# Nanobody substitutions against a Corynebacterium ImmA/IrrE family metallo-endopeptidase

Target sequence: MNLTHHDGGRKGYWHPASRTISTRRGLTIAEYKSTLTHEIAHAFHGDHYCHGHYKQRQERRADKWAANLLLSPRDVEEALIFNPYPAVAAYDLEVTQHLLETWLRTNHEKITTQPH

Starting nanobody, numbered sequentially along the chain: QVQLVESGGGSVQAGGSLRLSCAASGTGFSIYIAGWFRQAPGKEREGVAALNVNTGNTYYADSVKGRFTVSLDNAKNTVYLQMNSLKPEDTALYYCAALVSSSGSGSYRDWKPYWGQGTQVTVSA

In silico complex, binder last:
Amino acid sequence: MNLTHHDGGRKGYWHPASRTISTRRGLTIAEYKSTLTHEIAHAFHGDHYCHGHYKQRQERRADKWAANLLLSPRDVEEALIFNPYPAVAAYDLEVTQHLLETWLRTNHEKITTQPH
Amino acid sequence: QVQLVESGGGSVQAGGSLRLSCAASGTGFSIYIAGWFRQAPGKEREGVAALNVNTGNTYYADSVKGRFTVSLDNAKNTVYLQMNSLKPEDTALYYCAALVSSSGSGSYRDWKPYWGQGTQVTVSA
């Protein structure tokens, strides 16, 4: 598995044939951690190029994998207690809002603090 | 600057157990994610287990859930894979992998992948 960088385009790419992950330059810390871990999920699962419902399934699995690997109920609860708005809590957790919201859709019952 | 050294591979009968070790050595590094991949003859390399060092969260391939356990000994900077109830289809070359960063940089953009040389696991029927 190789790691490289690129300019423009998507935040991240997984290239199955070369087993290469590429992340866009200039990402924030939250974007970089979330993007890199999402692309590692593709490498872990050995995802190949595909379209339609198969592509959507791969992306959902990668998001869930990354969210569950990067976030814990304790850390999410502490962040929401301090900042109940998901955009602010995600910044403090050093993940994208998208990734935090992915975590919450399947794990919110593991915490008592509710987002606003 | 960081070196990953695997050990614990070998031959075992089906139903047996092995524990793989992956010692990370070097200076001034922090492990972010560590894991195990495997490659059987004629197959593509696949993920087996992953561990986030900071959160303790783990993830397993469906084919090994309930049988394999990944863990970390922080004092030794060593990642383990406990493999129980081994099957012939677990026969593969097992690779340790880690994403590490320089502890002196403070930047996540310094994350670099490292691989071990692999250790062979052979499970006889």

All structures and changes in binding described here are computational predictions, and none has been checked by experiment.

## I33T

Ile33, in the binder's CDR1, rests against target Leu69. What I33T is predicted to do to binding is weaken it. Threonine only grazes Leu69, and binder Trp115 loses its hydrogen bond to the backbone of target Met1. The smaller, more polar side chain probably covers the leucine less well. The starting design remains the reference, the best so far, on which each new design is built.

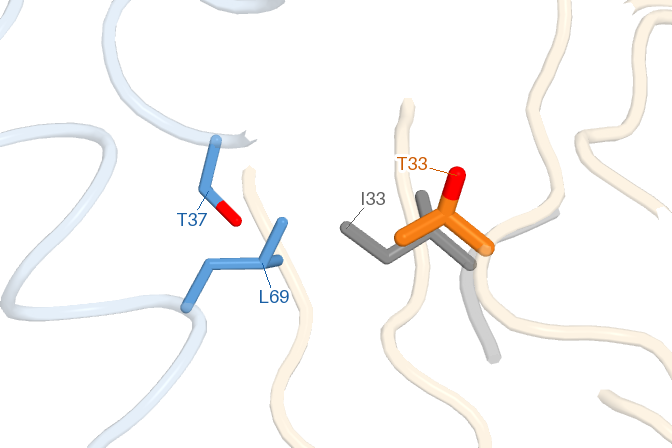
I33T beside target Thr37 and Leu69, with the old side chain gray, the new one orange and target residues blue. Only one of the repeated predictions is pictured each time, with dashes for its possible hydrogen bonds; the text goes by what most predictions agree on, which may be fewer bonds.

## W111L

Trp111 in CDR3 lies against target Tyr32, Lys33 and Leu36. W111L renders the binder, by prediction, neither more nor less potent at binding the target. Leucine makes only glancing contact with target Leu3, Tyr32 and Leu36, and the contacts do not explain why this costs so little. Trp111 is retained.

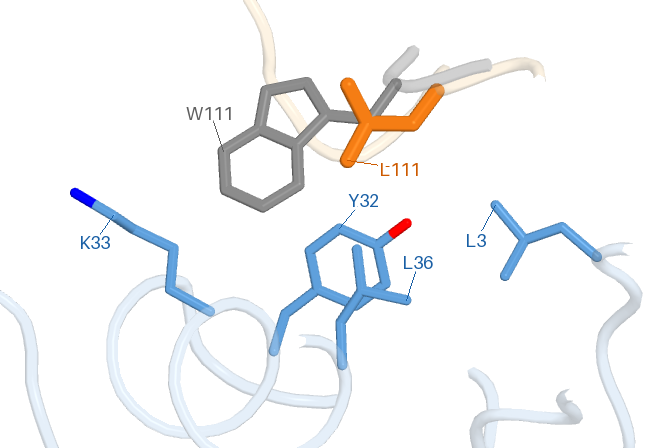
W111L with target Leu3, Tyr32, Lys33 and Leu36.

## T55F

Thr55 in CDR2 hydrogen-bonds to the backbone of target Leu69. With T55F, predicted binding deteriorates relative to the reference. The ring meets target Leu70 and Asp75, and binder Leu99 gains contact with target Leu36, but the hydrogen bond is gone. The hydroxyl appears to be worth more than the added nonpolar surface, and Thr55 stays.

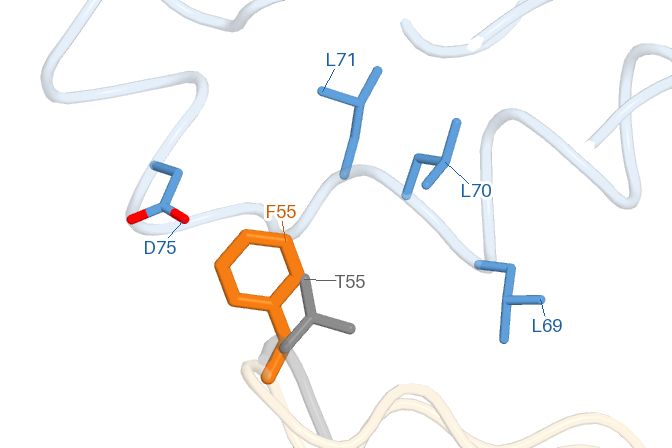
T55F with target Leu69, Leu70, Leu71 and Asp75.

## N52S

Asn52, also in CDR2, touches target Leu69 and hydrogen-bonds to its backbone. N52S represents essentially no change from the reference in modelled binding. Serine keeps both interactions, suggesting that either small polar residue serves. Binder Thr55 gains contact with target Leu70 and Leu71, while binder Asn57 loses its contact and hydrogen bond with Leu69. The substitution is not adopted.

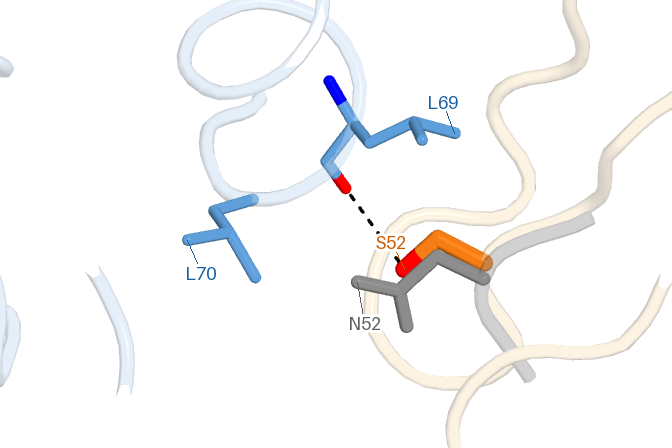
N52S with target Leu69 and Leu70.

## N57F

Asn57 in CDR2 hydrogen-bonds to the backbone of target Asn68, Leu69 and Leu71, and also rests on Leu69. The predicted consequence of N57F is weakened binding. Phenylalanine merely brushes Asn68; binder Thr55 loses its bond to Leu69, and binder Trp111 its contact with target Tyr32. The ring seems to fit poorly, offering little in exchange for the amide's bonds. The reference stands.

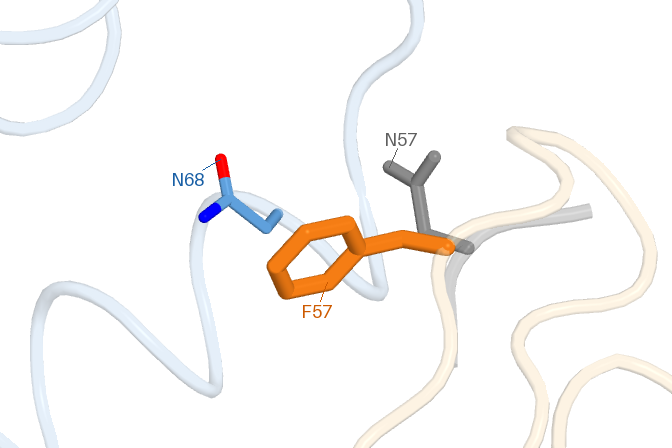
N57F near target Asn68, with the old binder superimposed on the new pose.

## N57L

The same asparagine, with its bonds to the target backbone, is next replaced by leucine. In this binder, N57L is not expected to alter binding appreciably. Leucine settles against target Leu69, Leu71 and Ser72. Being closer to asparagine in size, it plausibly makes up for the lost bonds through nonpolar contact. Asn57 is kept.

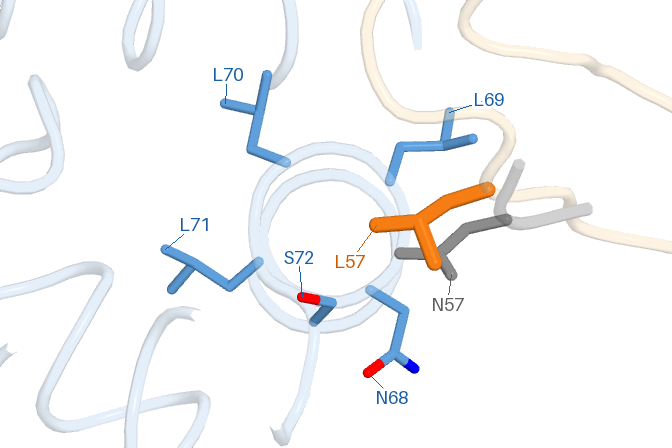
N57L with target Asn68, Leu69, Leu70, Leu71 and Ser72.

## P113F

Pro113 in CDR3 contacts target Leu3. What P113F does to computed binding is strengthen it. Phenylalanine reaches target Met1 and Ile40 as well as Leu3, while binder Leu99 shifts from Ile40 to target Leu36. The gain may reflect wider coverage of the target's N-terminus, or the removal of proline's backbone constraint. This design becomes the reference.

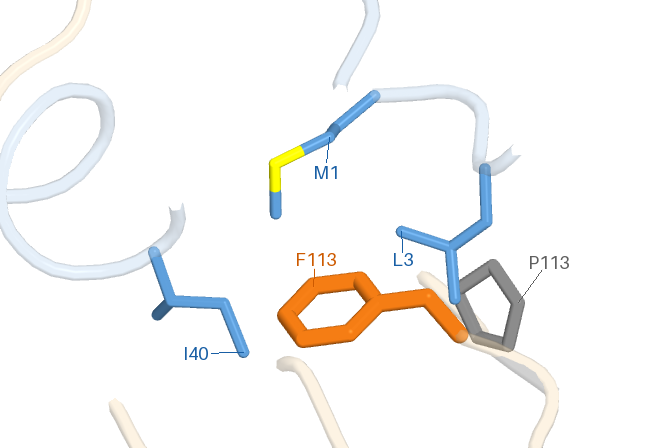
P113F with target Met1, Leu3 and Ile40.

## A50F

Ala50 in CDR2 sits against target Phe44 and Trp65. A50F is predicted to render the binder less potent at binding the target. The ring keeps both partners and adds target Ile40, and binder Phe37 gains contact with target Ala43. The extra contacts do not account for the loss, though crowding of a site already suited to a methyl group could. Ala50 is retained.

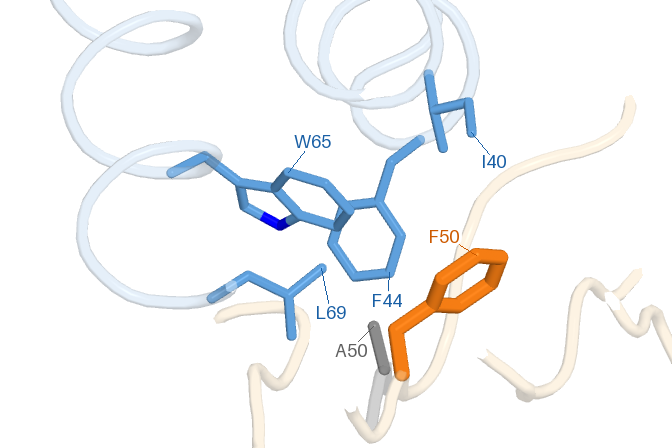
A50F with target Ile40, Phe44, Trp65 and Leu69.

## Y32F/S102Y/F113D

In the reference, binder Tyr32 in CDR1 contacts target Lys33, Ser102 in CDR3 has no stable partner, and Phe113 contacts target Met1, Leu3 and Ile40. With Y32F/S102Y/F113D, predicted binding improves. Phe32 touches target Leu70 as well as Lys33, Tyr102 makes no lasting contact, and Asp113 keeps Met1 and Leu3 but not Ile40. Binder Trp111 gains a backbone hydrogen bond to target Tyr32. This design alone cannot apportion credit among the substitutions, and all three pass into the new reference.

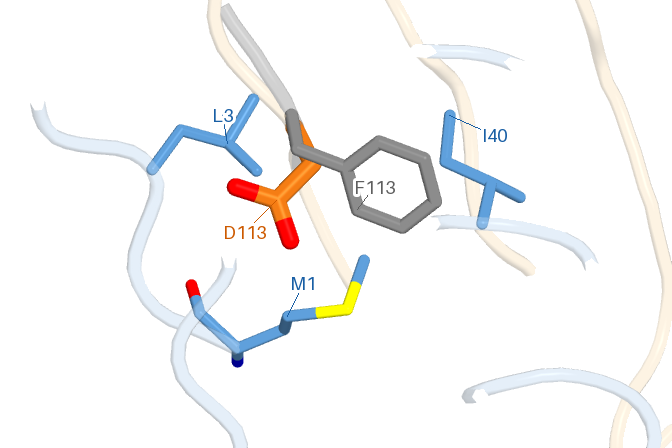
F113D with target Met1, Leu3 and Ile40.

## D113F

Asp113, which contacts target Met1 and Leu3, is returned to phenylalanine with Phe32 and Tyr102 left in place. D113F is a predicted regression from the reference. The Ile40 contact returns and binder Tyr108 meets target Tyr32, but the backbone bond from Trp111 to that tyrosine disappears. Aspartate is thus favored in this background, perhaps because it lets CDR3 form that bond, and covering Ile40 seems dispensable. Asp113 stays.

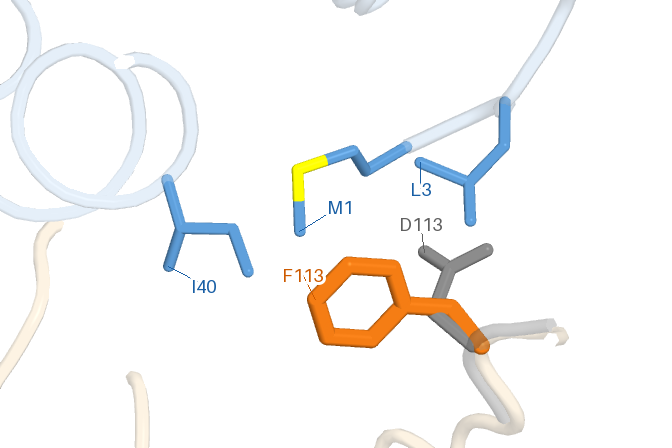
D113F with target Met1, Leu3 and Ile40.

## R109F

Arg109 in CDR3 lies against target Ile29 and Tyr32. Its backbone hydrogen-bonds to target His5, and its side chain to the backbone of target Leu27. The computed consequence of R109F is strengthened binding. Phenylalanine gives up the Leu27 bond but keeps the rest, while binder Tyr108 gains target His5 and Arg25, and Trp111 gains Ile29. An uncharged ring probably suits the isoleucine and tyrosine surface better and helps seat the surrounding loop. This design becomes the reference.

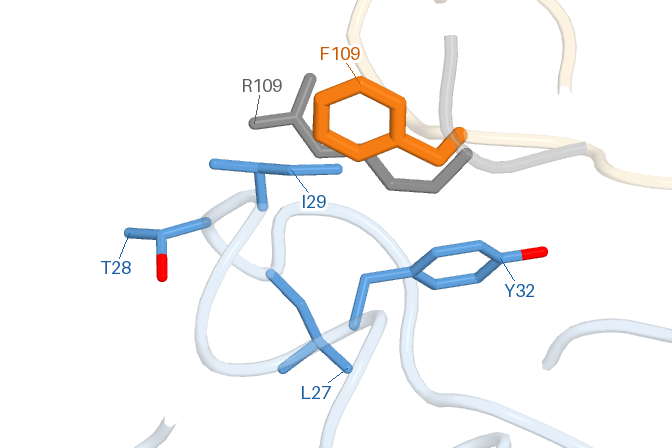
R109F with target Leu27, Thr28, Ile29 and Tyr32.

## T58V/Y59T/F109Y

In CDR2, Thr58 skims target Leu69 and Tyr59 rests on target Phe44 and Trp65; Phe109 contacts target Ile29 and Tyr32 and bonds through its backbone to His5. With T58V/Y59T/F109Y, modelled binding persists about unchanged. Val58 has no stable partner, Thr59 loses Phe44 but touches and hydrogen-bonds to Trp65, and Tyr109 reproduces the phenylalanine's contacts. The substitutions may be individually neutral or may offset one another. None is carried forward.

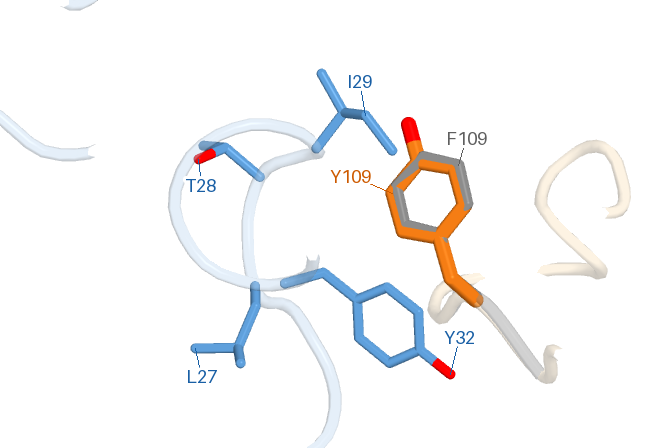
F109Y with target Leu27, Thr28, Ile29 and Tyr32.

## F109K

Phe109, lying against target Ile29 and Tyr32, is now replaced alone. In this binder, F109K is expected to reduce binding. Lysine bonds to the backbone of target Leu27 and, through its own backbone, to His5 and Tyr32, but the ring's nonpolar contacts vanish. Binder Tyr108 loses target His5 and Arg25, and binder Asp110 loses His5. As with arginine, hydrogen bonding appears a poor exchange for an aromatic ring. Phe109 remains.

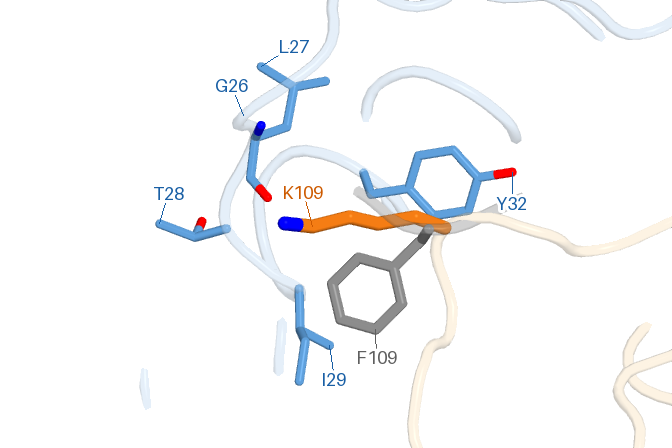
F109K with target Gly26, Leu27, Thr28, Ile29 and Tyr32.

## D110S

Asp110 in CDR3 contacts target His5. What D110S does to predicted binding is leave it much as it is. Serine only brushes target His5 and Tyr32, which suggests that the aspartate's contact contributes little. The reference is unchanged.

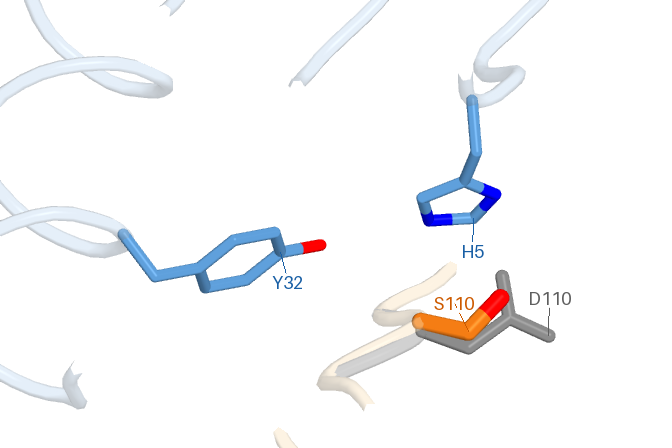
D110S with target His5 and Tyr32.

## N57D

Asn57 still bonds to the backbone of target Asn68, Leu69 and Leu71. N57D is predicted to render the binder far less potent at binding the target. Aspartate touches Leu69 but makes none of these bonds. Binder Thr55 loses its Leu69 bond, Tyr108 loses target Arg25, and Asp110 exchanges its close contact with target His5 for a hydrogen bond. A carboxylate cannot donate to backbone carbonyls and probably repels them, a penalty that neutral leucine avoids. Asn57 is kept.

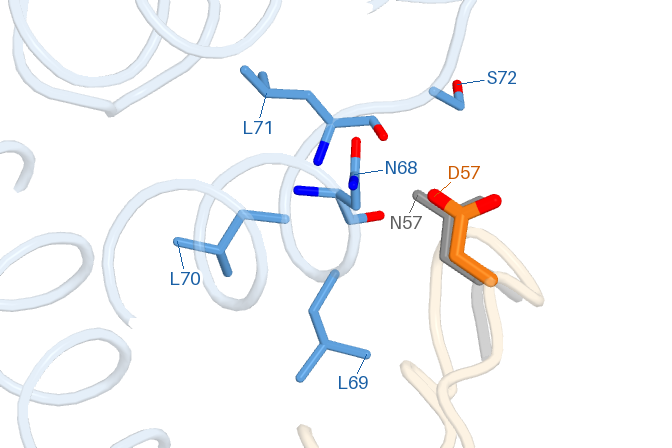
N57D with target Asn68, Leu69, Leu70, Leu71 and Ser72.

## The best design and the target's preferences

The best design carries Y32F/S102Y/R109F/P113D. It is predicted to bind far better than the starting nanobody, with a confidently modelled interface.

Final sequence: QVQLVESGGGSVQAGGSLRLSCAASGTGFSIFIAGWFRQAPGKEREGVAALNVNTGNTYYADSVKGRFTVSLDNAKNTVYLQMNSLKPEDTALYYCAALVSYSGSGSYFDWKDYWGQGTQVTVSA

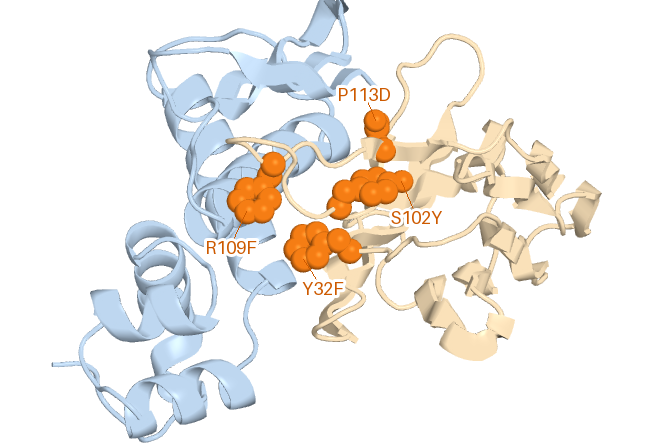
The final complex, with the target pale blue, the binder pale orange and side chains that differ from the start as orange spheres.

Around target Leu69, the predictions favor hydrophobic Ile33 and small, neutral hydrogen-bonding residues at binder positions 52, 55 and 57. Serine is tolerated at 52 and leucine at 57. Phenylalanine at 55 or 57 is disfavored, and aspartate at 57 strongly so. Target Phe44 and Trp65 prefer alanine to phenylalanine at binder position 50. Binder Tyr59 and framework Phe37, Glu44 and Gly47 also engage this region, but none is varied alone.

In CDR3, the predictions favor an aromatic residue over a basic one at 109, facing target Ile29 and Tyr32. At 113, beside target Met1 and Leu3, phenylalanine surpasses proline, and aspartate surpasses phenylalanine once binder Phe32 and Tyr102 are present; the separate value of those two is unresolved. Position 110 tolerates serine, and 111 tolerates leucine in the starting background. Overall, the models favor aromatic cover for target Ile29 and Tyr32, and compact, uncharged partners for the backbone around Leu69.